# Side-chain swaps in a nanobody designed against a deazaflavin-dependent oxidoreductase

The target is a nitroreductase family deazaflavin-dependent oxidoreductase from Naasia lichenicola.

Target sequence: MDATDDGQPDQLQFNAQVIEQFRAGGEVQGLHRERLVLLTTTGRRSGEQITAPMMFHLDGGVPVVIASNMGALAHPGWFLNLEADPEVTVELPDKAYRSRAVVLDGAEYDRVWADVTRDSPFFLEHQAQTPRRIPLVSLPAL

Starting nanobody, numbered sequentially along the chain: EVQLVESGGGVVQPGGSLRLSCVASRITLAGRIMAWYRQTPGNQRDWLATIDFLFYTSYADSVKGRFTVSRDNAKNTVYLQMNSLRPEDTALYYCRDRFEGYWGQGTLVTVSS

Here is the predicted structure of the unmutated complex.
């Protein structure tokens, strides 16, 4: 999920609420804190820091985020941002770090995609809805 | 046009049960985090329950142990099973994606003797 100018006021408020609660260290209302990551990218147009909450997959202990954008034709904004500037901040429930995001390809993509879709089969439905290959982004610590 | 249609409301006695349904059109619910809310006149909508795309659930204290949220992605539907209903559960019930602002018409639940 990414923040955009065309988001509705309720959606922007909900994202801000999630971010605030997550950073405070307690419960995140209606969500499981341990399953969330906050990804902060540099806006490719604005140059501003943009934070988006999302779920993540672990590959050998390294977070991987999936740019499915619910199967939409366009990539999510956070993915476009990190393509332009791969230096990102990752906030997990118990730690935060800087990462140079790695867009997976080749055999590594195939391996992680197989794991991701085994755990979360709905990503196959998302992939079927769009001609773009859904990116997988690894977030190793610097 | 995205629509979320809630149904299954009605009049029930205290202690009774109802099952609410939320059917989406023109969007796929698979991959979304879906939530149930309720509203009484003059008040804001209160969050009740959330189910994520891996079927993990969370509940407000007021309904924990009495309400169960579930989903059937093949039917593009989310459910709220409500047991041990009380008069204070009387409200208009809504389902919604946790992050996107689509409100449906709601379904009315009235708990009265």
């Amino acid at each position: 999920m990414d923040a955009t100018d065309d988001g509705q006021p309720d959606q922007l408020q909900f994202n801000a609420q999630v971010i605030e609660q997550f950073r405070a260290g307690g419960e995140v209302q209606g969500l499981h804190r341990e399953r969330l990551v906050l990804l902060t990218t540099t806006g490719r147009r604005s140059g501003e820091q943009i934070t988006a909450p999302m779920m993540f997959h672990l590959d050998g202990g390294v977070p991987v985020v999936i740019a499915s954008n619910m199967g939409a034709l366009a990539h999510p904004g956070w993915f476009l941002n990190l393509e332009a500037d791969p230096e990102v901040t990752v906030e997990l429930p118990d730690k935060a770090y800087r990462s140079r995001a790695v867009v997976l390809d080749g055999a590594e993509y195939d391996r992680v995609w197989a794991d991701v879709t085994r755990d979360s089969p709905f990503f196959l439905e998302h992939q079927a809805q769009t001609p773009r290959r859904i990116p997988l982004v690894s977030l190793p610590a610097l | 046009e995205v629509q979320l249609v809630e149904s299954g409301g009605g009049v029930v006695q205290p202690g009774g049960s109802l099952r609410l349904s939320c059917v989406a059109s023109r969007i796929t619910l698979a991959g979304r985090i879906m939530a149930w809310y309720r509203q009484t006149p003059g008040n804001q909508r209160d969050w009740l329950a959330t189910i994520d795309f891996l079927f993990y659930t969370s509940y407000a204290d007021s309904v924990k142990g009495r309400f169960t949220v579930s989903r059937d992605n093949a039917k593009n539907t989310v459910y709220l099973q409500m047991n041990s209903l009380r008069p204070e559960d009387t409200a208009l019930y809504y389902c919604r994606d946790r992050f996107e602002g689509y409100w449906g018409q709601g379904t009315l639940v009235t708990v009265s003797s």

All structures and binding outcomes here come from computation, not measurement.

## Trial 1: E100P

The starting nanobody is the first reference, the design a variant has to beat. E100P replaces Glu100 in its CDR3 loop, a residue with no assignable contacts because the design cannot be placed reliably on the target.

The variant ranks worse and is set aside. Its placement is also uncertain, so contacts cannot explain the difference.

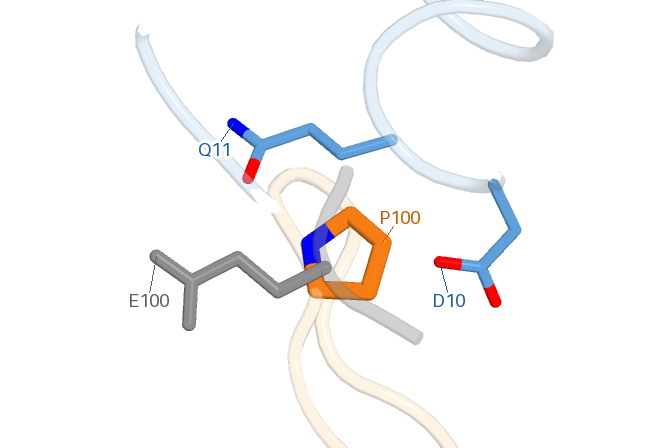
The E100P swap near target Asp10 and Gln11, with the old side chain in gray, the new one in orange and target residues in blue. Dashes in these pictures mark polar contacts in a single prediction; some don't hold up in repeat predictions, and the text doesn't count them.

## Trial 2: F53D

This swap puts a negative charge in place of Phe53 in CDR2, whose partners are likewise unknown.

Predicted binding is far stronger, and the variant becomes the reference. The nanobody now has a well-defined position, with its Asp53 forming a salt bridge to target Arg35 and resting against target Phe122. A charge pair demands a more specific partner than a hydrophobic ring does, which may help fix the orientation.

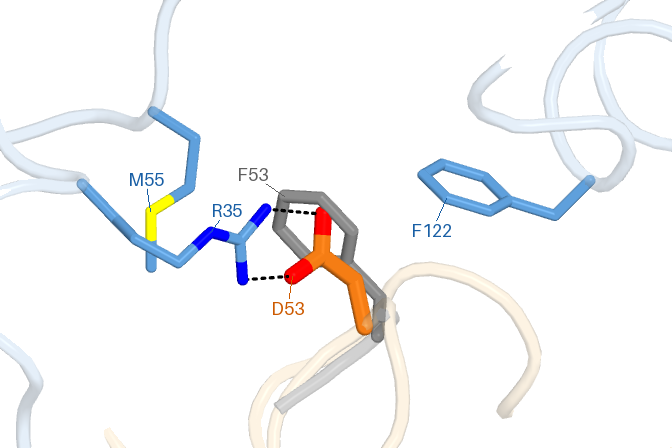
F53D with target Arg35, Met55 and Phe122.

## Trial 3: A30S, R98F and E100Y

In CDR1, the backbone of Ala30 hydrogen-bonds to target His126. In CDR3, Arg98 touches target Leu31 and hydrogen-bonds to target Gln17 and the Gln29 backbone, while Glu100 lies against target Gln11.

Together the swaps come out ahead in the prediction, and all are carried forward. Ser30 keeps the backbone bond and adds a hydrogen bond to target Glu125. Phe98 meets target Val18 and Leu31, and its backbone bonds to target Gln11, as does the nanobody's Arg96. Tyr100 lies against target Asn69 and Met70, hydrogen-bonds to the former, and pairs backbone to backbone with target Gln8. The rings plausibly suit these nonpolar neighbors better than charges do, but this trial cannot apportion the credit.

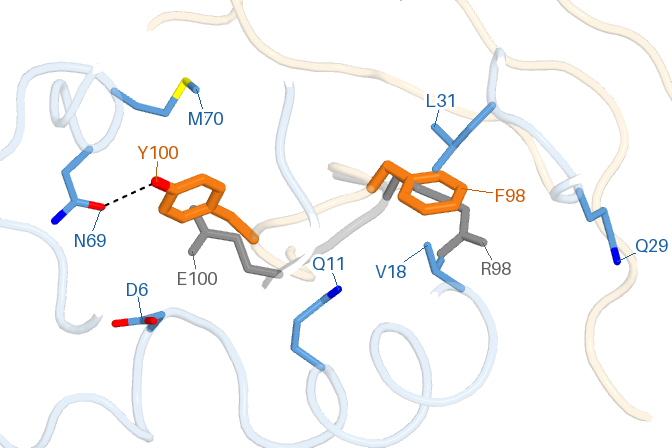
R98F and E100Y among target Gln11, Val18, Leu31, Asn69 and Met70.

## Trial 4: I33F and R96Q

Ile33 in CDR1 contacts target Met55. Arg96 in CDR3 forms a salt bridge with target Asp10, hydrogen-bonds to target Gln11 and leans on target Phe14.

Predicted affinity falls, so neither swap is kept. Phe33 reaches target Leu31 as well as Met55, but Gln96 makes no consistent contact, and the nanobody's Phe98 loses its hold on target Gln11 and Val18. A shorter, neutral side chain at 96 probably cannot anchor CDR3 to this helix, though the bulkier residue at 33 may share the blame.

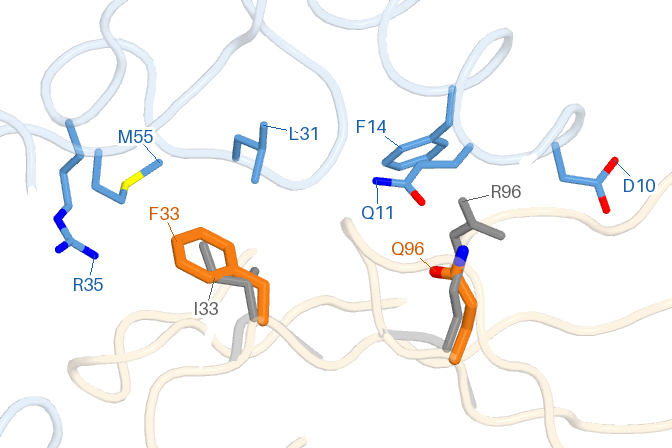
I33F and R96Q with target Asp10, Gln11, Phe14, Leu31 and Met55.

## Trial 5: T28I and I33V

Both swaps are in CDR1, where Thr28 hydrogen-bonds to target Gln129 and Ile33 touches target Met55.

The pair is predicted to bind more tightly and gives the new reference. Ile28 trades the hydrogen bond for contact along a target helix, at Glu125, His126 and Gln129. Val33 only grazes target Leu31 and Met55, while the nanobody's Leu54 gains contact with target Phe122. Even polar side chains have carbon surfaces that isoleucine can cover, which may explain the gain, although neither swap is tested alone.

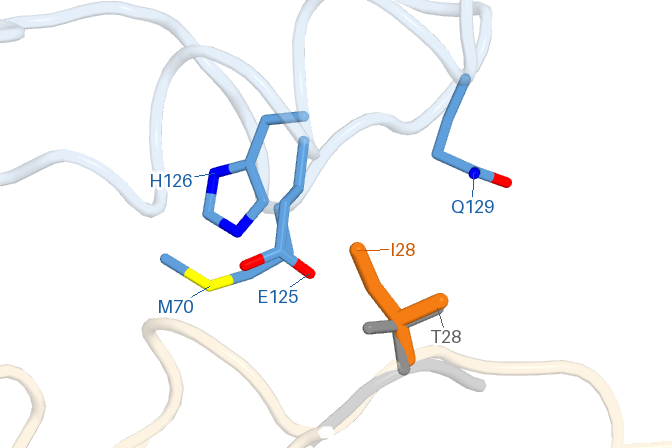
T28I beside target Met70, Glu125, His126 and Gln129.

## Trial 6: R32F

Arg32 in CDR1 rests against target Met70, and this swap replaces its flexible, charged side chain with a rigid ring.

The variant falls far behind in the prediction and is dropped. Phe32 touches target Met70 and His126, and nanobody residues 27 and 28 also reach that methionine. However, the hydrogen bonds from nanobody Ser30 to target Glu125 and from nanobody Thr50 to the target Gly30 backbone disappear, as does Asp53's contact with target Phe122. The ring seems to shift CDR1 at the expense of contacts elsewhere.

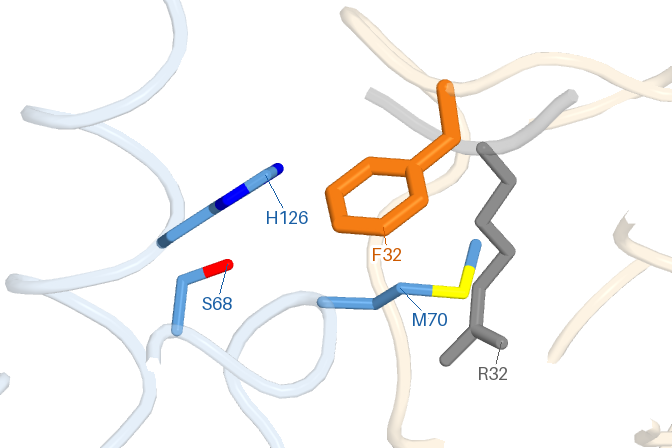
R32F near target Ser68, Met70 and His126.

## Trial 7: Y100F

In the reference, CDR3's Tyr100 touches target Asp6 and Met70, hydrogen-bonds to target Asn69 and pairs with the target Gln8 backbone. The swap removes just its hydroxyl group.

Predicted binding is essentially unchanged, and the reference keeps tyrosine. Phe100 retains the backbone bond and the Met70 contact but lets go of target Asp6 and Asn69. The hydroxyl thus appears dispensable, perhaps because water would satisfy it about as well as the target does.

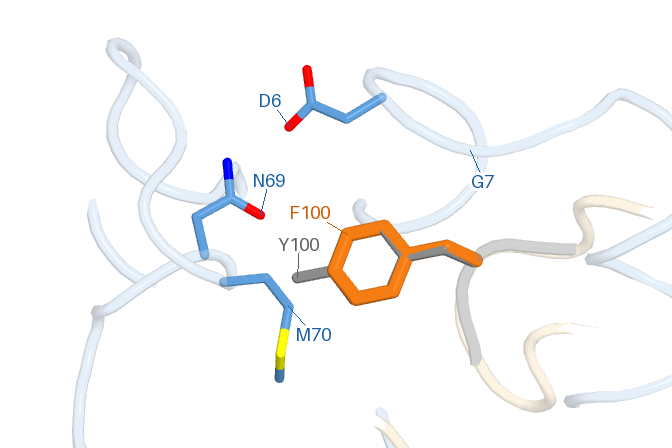
Y100F with target Asp6, Gly7, Asn69 and Met70.

## Trial 8: T50I

Thr50 in CDR2 sits against target Gly30 and hydrogen-bonds to that loop residue's backbone. Isoleucine is similarly branched, but larger and nonpolar.

This design ranks worse, and threonine stays. Ile50 touches target Gly30 and Leu31 without the hydrogen bond. Nanobody Tyr37 and Trp47 gain bonds to target Gln29, but nanobody Leu54 leaves target Ser120 and Phe122, and nanobody Tyr56 leaves target Arg35. A small hydroxyl side chain probably fits the exposed backbone better and lets the rest of CDR2 settle.

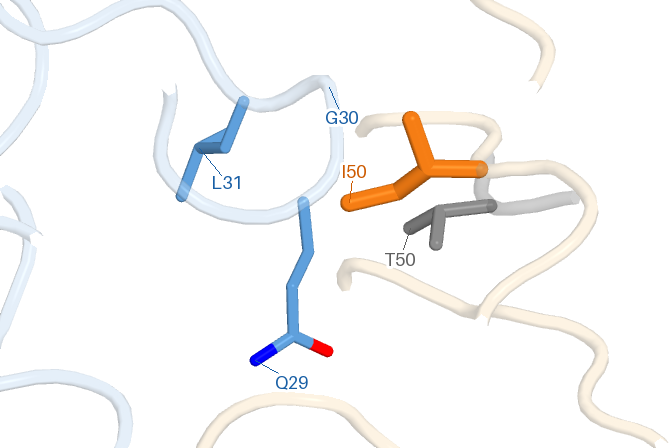
T50I against target Gln29, Gly30 and Leu31.

## Trial 9: S30A, L54P and F98G

These swaps span the CDRs. Ser30 bonds to target Glu125 and His126, and Leu54 touches target Arg35, Ser120 and Phe122. Phe98 contacts target Val18 and Leu31, with a backbone bond to target Gln11.

Predicted affinity falls sharply, and the reference stands. The variant can no longer be positioned with confidence. Removing a hydroxyl and a ring while constraining CDR2 with proline could weaken several anchors at once, but their separate effects are unknown.

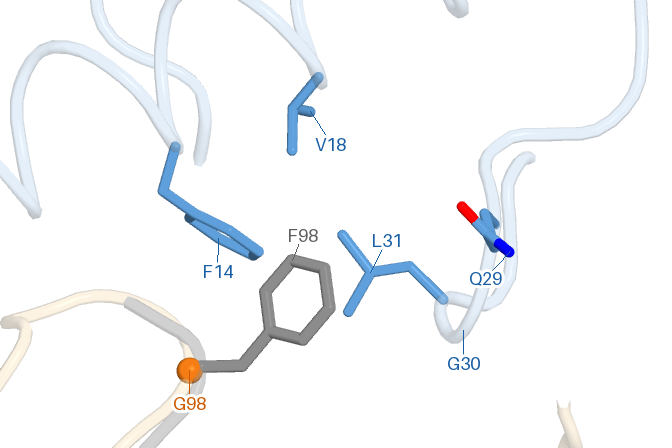
F98G with target Phe14, Val18, Gln29, Gly30 and Leu31.

## Trial 10: F99T

Phe99 in CDR3 rests on a nonpolar patch formed by target Leu31 and Pro53. Threonine is smaller and more polar.

Predicted binding is weaker, so the swap is discarded. Thr99 leaves the patch and merely brushes target Gln11 and Phe14. Nanobody Arg96 and Phe98 both lose their bonds to target Gln11, although Phe98 finds target Phe14 and Gly30. The ring at 99 likely both covers the patch and holds CDR3 in register.

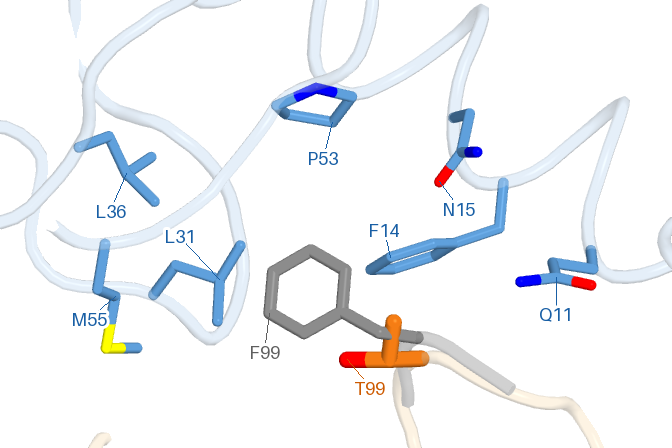
F99T with target Gln11, Phe14, Leu31, Pro53 and Met55.

## Trial 11: D53F

This swap restores the starting residue in CDR2, where Asp53 pairs with target Arg35 and touches target Phe122.

The variant is predicted to bind far more weakly, and aspartate stays. Phe53 contacts target Met55 and Phe122, but the salt bridge is gone, and neighboring Leu54 loses target Arg35 and Phe122. Together with trial 2, this suggests that answering the arginine's charge is worth much more than adding hydrophobic surface here.

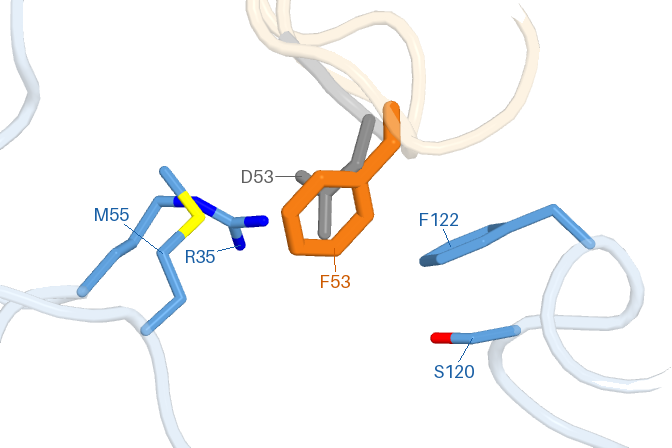
D53F with target Arg35, Met55, Ser120 and Phe122.

## Trial 12: S30L

Ser30 in CDR1 hydrogen-bonds to target Glu125 and, through its backbone, to target His126. Leucine offers more bulk and no hydroxyl.

The swap comes out behind in the prediction and is not retained. Leu30 keeps the backbone bond and touches target Phe122 and Glu125, but it cannot hydrogen-bond to the glutamate, which also loses contact with nanobody Ile28. A small hydrogen-bond donor seems a better partner for this acidic group.

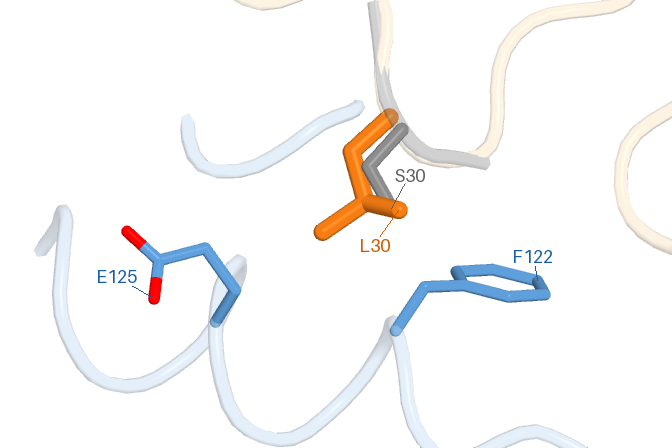
S30L beside target Phe122 and Glu125.

## Trial 13: R32S, D53F and L54F

Arg32 in CDR1 contacts target Met70. In CDR2, Asp53 pairs with target Arg35 and touches target Phe122, while Leu54 lies against both and target Ser120.

The combination ranks far worse, leaving the reference in place. Ser32 scarcely reaches target Met70, Phe53 meets target Met55 and Phe122 without a salt bridge, and Phe54 retains only target Arg35. Since D53F alone causes a large predicted loss, the result says little about the other swaps.

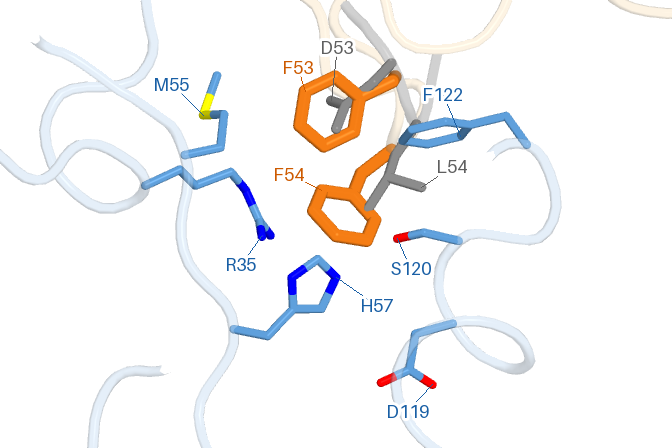
L54F and D53F among target Arg35, Met55, Ser120 and Phe122.

## Trial 14: T50S and G101L

Thr50 in CDR2 touches target Gly30 and bonds to its backbone. Gly101 in CDR3 uses its own backbone to hydrogen-bond to target Gln11.

Predicted binding is much weaker, and both swaps are dropped. Ser50 preserves threonine's contacts. Leu101 presses against target Asp10, Gln11 and Phe14 but loses the backbone bond, and nanobody Arg96 also parts from Gln11. Crowding at 101 is the likelier cause, though it is not isolated, and nanobody Leu54 also loses target Ser120 and Phe122.

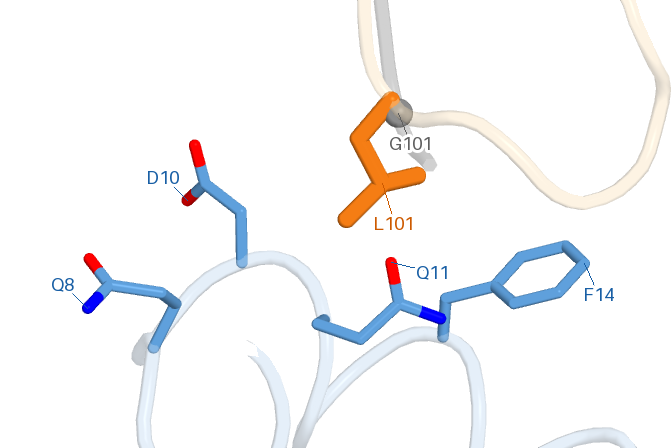
G101L with target Gln8, Asp10, Gln11 and Phe14.

## Trial 15: F99Q and G101H

Within CDR3, Phe99 covers target Leu31 and Pro53, and the Gly101 backbone bonds to target Gln11.

Predicted affinity drops steeply, so the reference is unchanged. Gln99 turns to target Met1, Ala3 and Phe14, while His101 lies against target Gln8 and Asp10. Nanobody residues 96, 98 and 101 all lose their bonds to target Gln11. The loss at 96 and 98 echoes F99T, and a side chain at 101 may compound it.

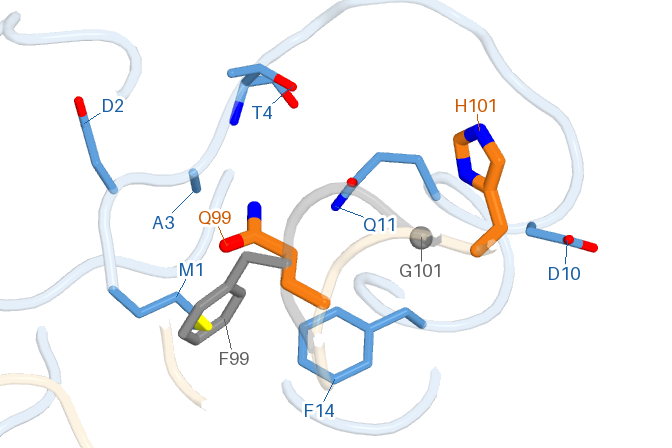
F99Q and G101H near target Met1, Ala3, Asp10, Gln11 and Phe14.

## Trial 16: F98R

Phe98 in CDR3 lies against target Val18 and Leu31, with its backbone bonded to target Gln11. The swap returns it to the starting arginine.

This variant ranks far worse, and phenylalanine stays. Arg98 touches target Leu31 and bonds to the target Gln29 backbone, but gives up Val18 and Gln11. Nanobody Arg96 loses its bond to target Gln11 too. The site appears to prefer a hydrophobic ring to a charge, suggesting that R98F contributes to the gain in trial 3.

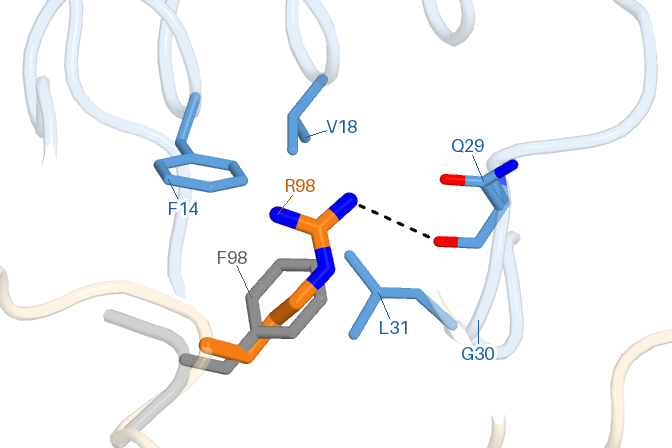
F98R with target Phe14, Val18, Gln29, Gly30 and Leu31.

## Trial 17: F98Q, F99V and Y100N

These swaps replace CDR3's consecutive rings. Phe98 contacts target Gln11, Val18 and Leu31, and Phe99 touches target Leu31 and Pro53. Tyr100 reaches target Asp6, Gln8, Asn69 and Met70.

The design comes out far behind in the prediction and is set aside. No dependable binding arrangement emerges, so new contacts cannot be assigned. Losing so much aromatic surface is a plausible cause, consistent with the single swaps at 98 and 99.

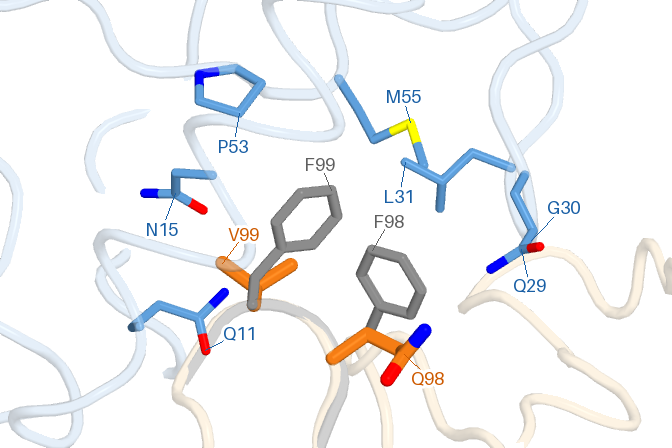
F99V and F98Q, with the variant laid onto the earlier design's pose, near target Gln11, Gln29, Leu31, Pro53 and Met55.

## The final design and what the target asks of a binder

The best design overall is the reference from trial 5, carrying T28I, A30S, I33V, F53D, R98F and E100Y. It ranks far better than the start and has a confidently predicted interface.

Final sequence: EVQLVESGGGVVQPGGSLRLSCVASRIILSGRVMAWYRQTPGNQRDWLATIDDLFYTSYADSVKGRFTVSRDNAKNTVYLQMNSLRPEDTALYYCRDFFYGYWGQGTLVTVSS

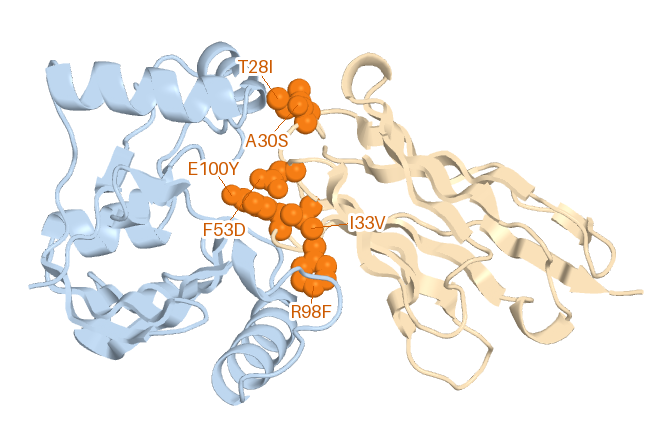
The whole final complex, with the target in pale blue, the nanobody in pale orange and side chains that differ from the start as orange spheres.

In CDR2, the predictions favor an acidic residue at 53 to meet target Arg35, which also pairs with nanobody Asp52. Position 50 appears to suit a small hydroxyl side chain facing the target Gly30 backbone.

In CDR3, they favor hydrophobic rings at 98 and 99 over target Val18, Leu31 and Pro53. Position 100 accepts tyrosine or phenylalanine against target Met70. Arg96 and Gly101 seem worth preserving for their bonds to target Gln11, though both are changed only alongside other residues.

In CDR1, they favor serine at 30 for target Glu125, arginine over phenylalanine at 32 and, more tentatively, isoleucine at 28 along the target helix.

The predictions argue against charged or small polar replacements for the rings at 98 and 99, and against hydrophobic bulk at 30, 32, 50 or 53. At those latter positions, new contacts come at the cost of hydrogen bonds or a salt bridge that appear to matter more.